Scientist: The target is a DUF4115 domain-containing protein from Meiothermus.

Target sequence: MTVSYTLPPQYPTGTVVAILVQDETEVRTLFEGPVEAGFTLPAQEIIVRGAATFRVLINGEQVLETPL

Starting nanobody, numbered sequentially along the chain: EVQLVESGGGLVQAGGSLRLSCAASGFTISGSNTTWYRQAPGKEREWVAAIFLSGSTFYADSVKGRFTISRDNSKNTVYLQMNSLKPEDTAVYYCNVKRFRGGGGTDNYWGQGTQVTVSS

Modelled complex:
């Protein structure tokens, strides 16, 4: 399945983003680190085992938790 | 029972050092993201430093080069070493731990906060 994410424009350069996928077997980090304003995680295909959840954290705060 | 216990705050002179601890019980901290936040009187809470479950560390620009976050898995504890402290670092410091569970849930734990006061 394909995932992507665009950081809302109010977040400044230096914002720390973590993007995770958790399925029944593991938690994977798709991206982590400081970003520039306007950051977009490019669309990418991922393989998941069982029920899976897409998570986005901004500066340590979870802002998105969505079933895949 | 799940607990986070923060310690290590206090009064220190400018240029001094403190080490904050965030000790977890009832769950394993190594599988979690841990973030330190701080809040000064009359100001919004701001993030300070994070150590992710991957082991990667990140810092706010205002503390880079002065603060170091680390995790000791054998003690189930995350530390914030604060060096070269300035009066602007005066705040209540909060430890936040996010534990990610299978099936899509997140446990979100906060400590009660520890006061850091830096006098000039």
């Amino acid at each position: 399945m394909t995932v992507s994410y665009t950081l809302p424009p109010q977040y400044p350069t230096g914002t720390v983003v973590a993007i995770l996928v958790q399925d029944e077997t593991e938690v994977r980090t798709l991206f982590e680190g400081p970003v520039e304003a306007g950051f977009t995680l490019p669309a990418q295909e991922i393989i998941v085992r069982g029920a899976a959840t897409f998570r986005v954290l901004i500066n340590g705060e979870q802002v998105l938790e969505t079933p895949l | 029972e799940v607990q986070l216990v923060e310690s290590g705050g206090g009064l220190v002179q400018a240029g001094g050092s403190l080490r904050l601890s965030c000790a977890a019980s009832g769950f394993t901290i190594s599988g979690s993201n841990t973030t330190w936040y701080r809040q000064a009187p009359g100001k919004e809470r701001e993030w300070v430093a994070a150590i992710f479950l991957s082991g990667s560390t990140f810092y706010a620009d205002s503390v880079k080069g002065r603060f170091t976050i680390s995790r000791d898995n054998s003690k189930n504890t995350v530390y914030l070493q604060m060096n070269s402290l300035k009066p602007e670092d005066t705040a209540v410091y909060y430890c936040n731990v996010k534990r990610f569970r299978g099936g899509g849930g997140t446990d979100n734990y906060w400590g009660q906060g520890t006061q850091v006061t830096v006098s000039s």

Colleague: All structures and outcomes here come from comparing computer-predicted interfaces, not from measurement.

Scientist: What does F52M/F100P do? In the binder's CDR2, F52 rests on target V16, A18 and E32. In CDR3, F100 lies against target L20, R55 and L57, and its backbone hydrogen-bonds to Q22.

Colleague: The pair scores below the start, which remains our template, the design each mutation builds on. No reliable binding arrangement emerges. Two aromatic rings disappear and proline constrains the loop, so either mutation could be responsible.

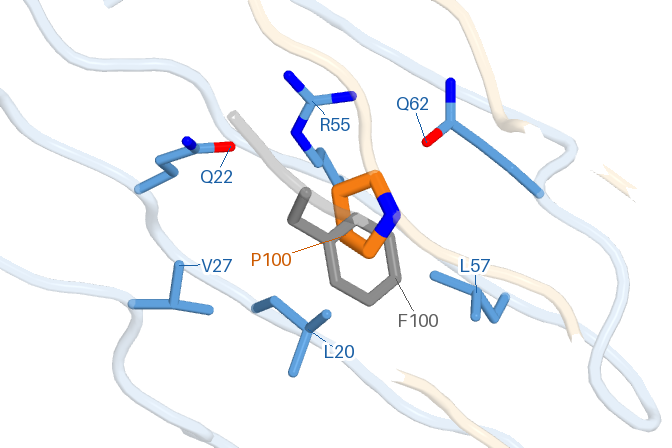
F100P beside target L20, Q22, V27, R55, L57 and Q62, with the old side chain gray, the new one orange and target residues blue. Each close-up shows one of several predicted models, with close polar atoms joined by dashes; a bond that most other predictions lack is treated as absent in the text.

Scientist: And S54R? That CDR2 serine hydrogen-bonds to target E32.

Colleague: Predicted binding is about the same, so the template stays. Arginine gives up E32 and leans on target T29, perhaps an even trade.

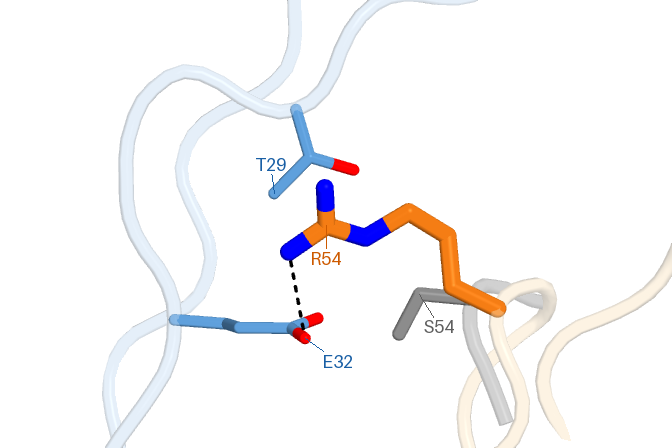
S54R with target T29 and E32.

Scientist: What about R101I in CDR3, where the backbone hydrogen-bonds to target Q22?

Colleague: It scores level with the template and isn't kept. Isoleucine makes the same backbone bond, which suggests that arginine's charge matters little here.

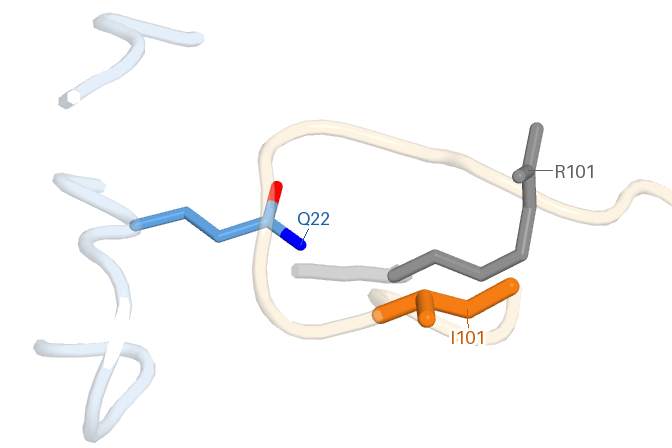
R101I with target Q22.

Scientist: T106, also in CDR3, hydrogen-bonds to target R55 and Q62. How does T106I fare?

Colleague: It is predicted to boost binding greatly and becomes the template. Both hydrogen bonds go, and isoleucine settles against R55, while the binder's F100 shifts from R55 toward Q22. Arginine has a long hydrocarbon stem, and covering it may be worth more than polar bonds that compete with water.

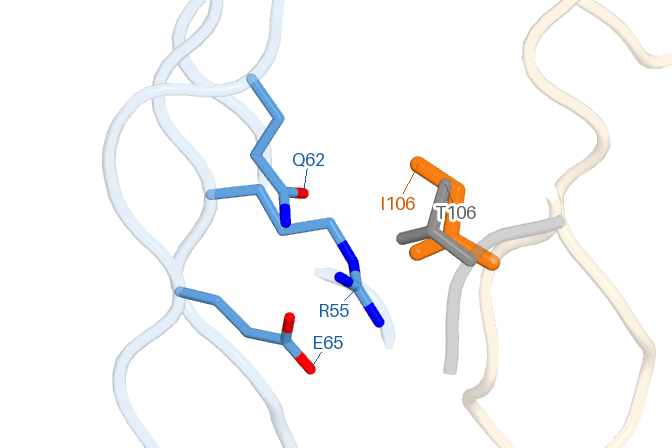
T106I with target R55, Q62 and E65.

Scientist: Next door, the backbone of G105 now hydrogen-bonds to target Q22. What happens with G105D?

Colleague: The calculation strongly disfavors it, so glycine stays. The Q22 bond survives, leaving the drop unexplained by contacts. The loop may need glycine's flexibility, or the negative charge may sit poorly near target D23 and E24.

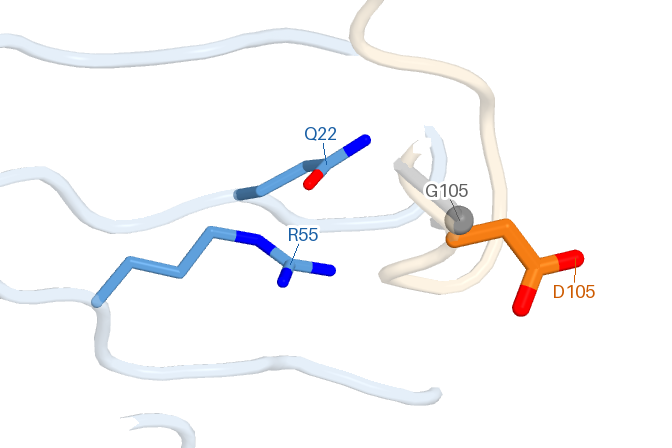
G105D with target Q22 and R55.

Scientist: How about K98Q? This CDR3 lysine touches target L57, E61 and Q62 and hydrogen-bonds to the G60 backbone.

Colleague: That design is expected to be a much weaker binder and is dropped. The nanobody docks differently, with glutamine against target F31 and bonded to the E32 backbone. Lysine's reach and its positive charge near E61 probably help hold the original arrangement.

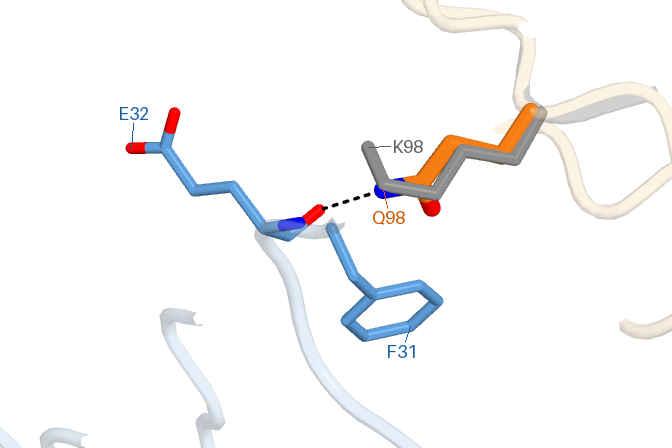
K98Q with target F31 and E32, the old binder superimposed on the new pose.

Scientist: G104 in CDR3 only grazes target Q22, D23, E24, T53 and R55. What does G104H give?

Colleague: It is predicted to diminish binding, so we keep the template. Histidine meets target Q22 and A51, and its backbone bonds to R55. Despite those added contacts, a side chain here may strain the glycine-rich loop.

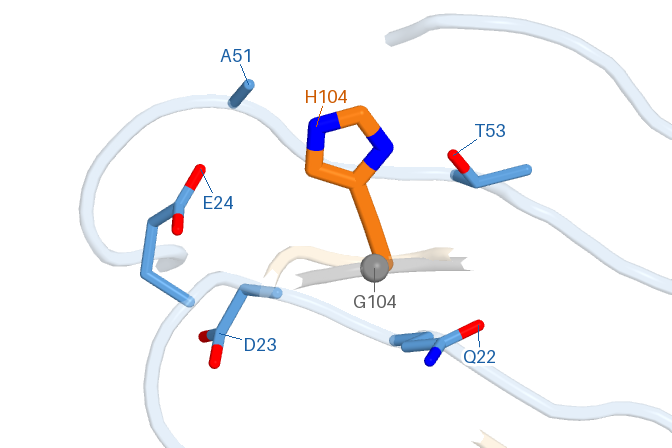
G104H with target Q22, D23, E24, A51 and T53.

Scientist: Consider T35R/L53K. The binder's T35, in CDR1, sits against target G60, and L53, in CDR2, against V27.

Colleague: Together they are predicted to destabilize the complex severely, and neither is kept. The binder can't be placed with confidence. Arginine might crowd G60, or lysine might suit the nonpolar V27 poorly, but the effects can't be separated.

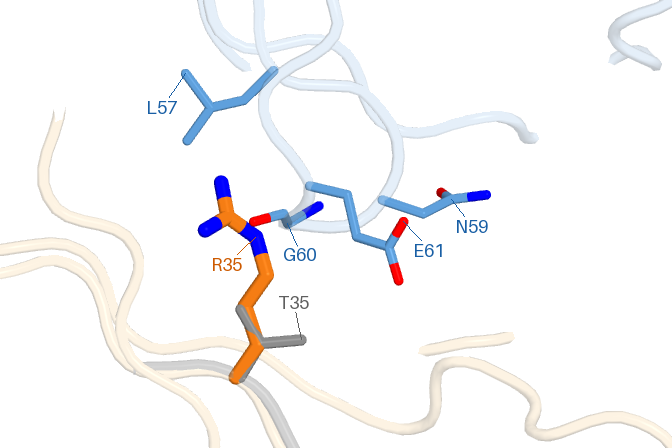
T35R superimposed on the template's pose, with target L57, N59, G60 and E61.

Scientist: And F58Y? That CDR2 ring covers target V16, E32, G33 and P34.

Colleague: The calculation favors it, making it the new template. Tyrosine keeps those contacts and adds a hydrogen bond to E32, although the binder's K98 loses touch with target L57. The likely advantage is a hydroxyl that finds a partner while the ring stays seated.

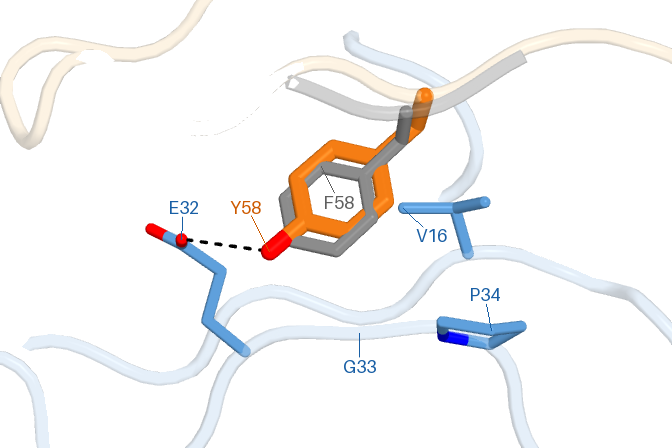
F58Y with target V16, E32, G33 and P34.

Scientist: The binder's F100 now lies on target L20, Q22 and V27. What about F100T?

Colleague: It scores far below the template and is discarded. There is no dependable pose, as with the earlier pair containing F100P. This single mutation suggests that the patch needs a large hydrophobic side chain.

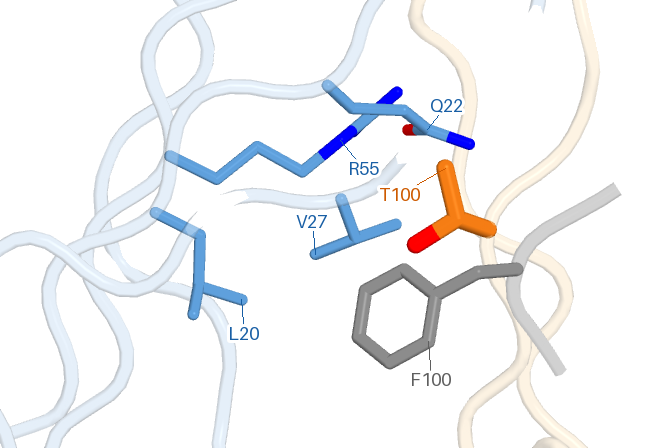
F100T superimposed on the template's pose, with target L20, Q22, V27 and R55.

Scientist: What does R101G do, given that position's backbone bond to target Q22?

Colleague: We expect a weaker binder, so arginine stays. The Q22 bond persists and the binder's F100 regains target R55, but G103 loses its backbone bond to target E24. Since isoleucine was tolerated, the trouble may be a loop made too floppy by another glycine.

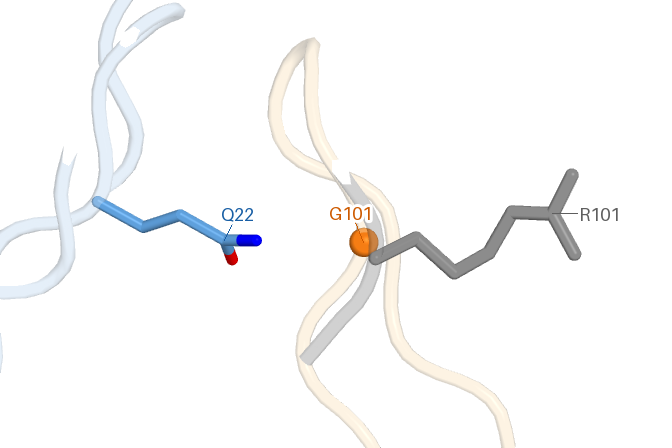
R101G with target Q22.

Scientist: And G102N, where CDR3 just brushes target E24?

Colleague: The calculation is essentially indifferent, and the template is unchanged. Asparagine also makes only a glancing contact with E24, so it probably faces mostly solvent.

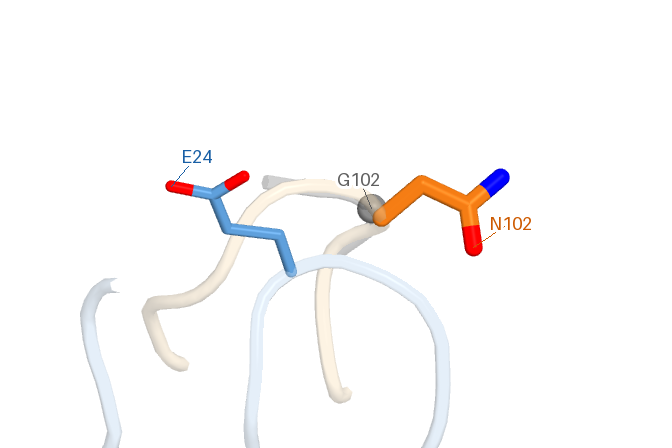
G102N with target E24.

Scientist: What about L53F/S54R in CDR2? Leucine contacts target V27, and serine hydrogen-bonds to E32.

Colleague: This pair is predicted to stabilize the complex, and both mutations enter the template. Phenylalanine stays on V27, while arginine leaves E32 to lie against target T29 and hydrogen-bond to it. The binder's T35 loses target G60, and F100 loses contact with Q22. S54R alone was neutral on an earlier template, so the larger ring or the combination may explain the gain, but L53F is never tested alone.

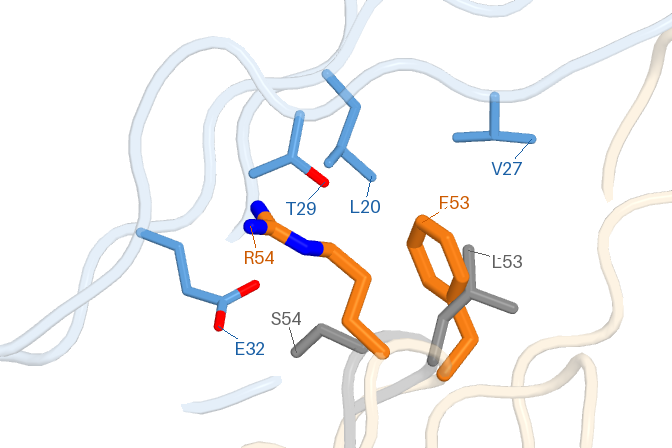
L53F/S54R with target L20, V27, T29 and E32.

Scientist: S56 in CDR2 also hydrogen-bonds to target E32. How does S56D do?

Colleague: It is predicted to diminish binding sharply, so serine stays. No convincing pose is found. Replacing a hydrogen-bond donor with a negative charge beside glutamate probably causes repulsion.

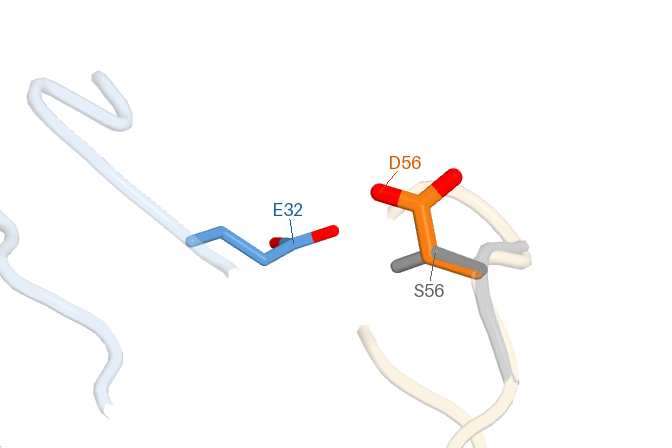
S56D superimposed on the template's pose, with target E32.

Scientist: What of Y58F/G104S? The binder's Y58 covers target V16, E32, G33 and P34 and bonds to E32, while G104 skims Q22, D23 and E24.

Colleague: That design scores below the template and is set aside. The ring keeps its contacts but loses the E32 bond. Serine touches Q22, and its backbone bonds to R55. The binder's T35 regains G60 and F100 regains Q22, but G103 loses its E24 bond. Either mutation could contribute, since phenylalanine at 58 and a side chain at 104 each did less well before.

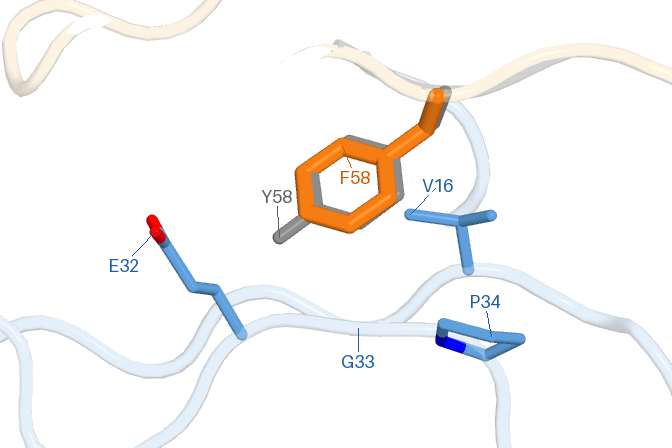
Y58F with target V16, E32, G33 and P34.

Scientist: And F53G/R54L? The binder's F53 rests on target V27, and R54 touches and hydrogen-bonds to T29.

Colleague: It is heavily disfavored by the calculation, and the template stands. The binder's placement becomes uncertain. Glycine would leave V27 less covered and leucine has no polar group to offer T29, but we can't apportion the loss.

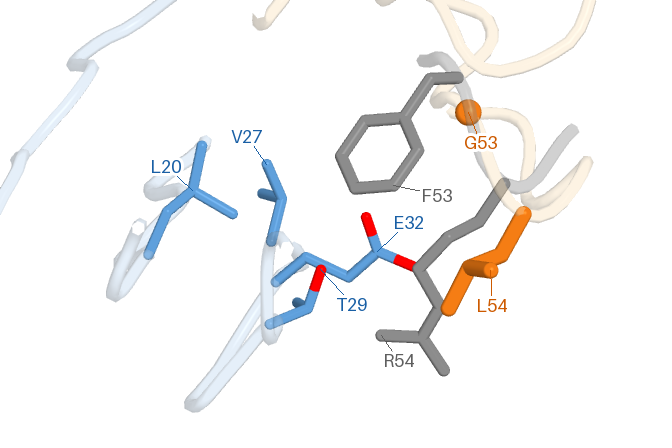
F53G/R54L with target L20, V27, T29 and E32.

Scientist: Which design is best overall?

Colleague: The one carrying L53F/S54R/F58Y/T106I. It is expected to be a much stronger binder than the start, and its interface is predicted with confidence.

Final sequence: EVQLVESGGGLVQAGGSLRLSCAASGFTISGSNTTWYRQAPGKEREWVAAIFFRGSTYYADSVKGRFTISRDNSKNTVYLQMNSLKPEDTAVYYCNVKRFRGGGGIDNYWGQGTQVTVSS

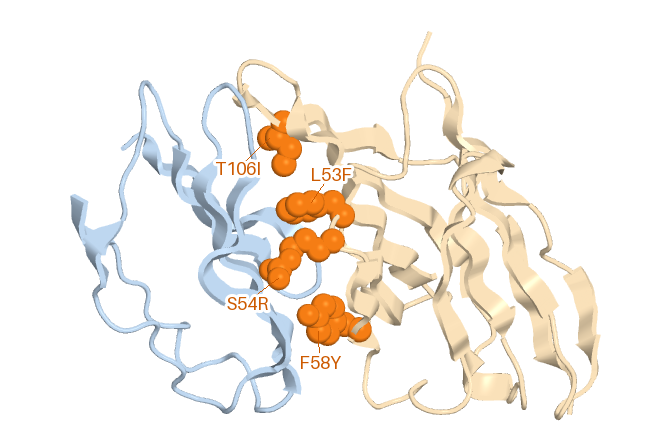
The whole final complex, with the target pale blue, the binder pale orange and side chains that differ from the start as orange spheres.

Scientist: So what does this target want from a binder?

Colleague: The predictions favor large hydrophobic side chains on its exposed strands: the binder's F100 on target L20 and V27, F53 on V27, and I106 against R55. Around target V16 they favor aromatic cover from the binder's F52 and Y58, with framework W47 alongside, though F52 is never changed alone and W47 is untested.

They also favor well-placed polar groups: hydroxyls at binder 56 and 58 for target E32, and lysine at 98 by target G60 and E61. The binder's R54 reaches target T29, though it was neutral alone, and framework Y37 and W47 hydrogen-bond to target N59.

CDR3 meets target Q22 and E24 through its backbone, and the predictions favor keeping glycine at binder 104 and 105, while 101 tolerates isoleucine and 102 asparagine. They disfavor aspartate at binder 56 or 105, glutamine at 98, shrinking F100, glycine at 101, and paired mutations that remove the hydrophobic side chain at 53.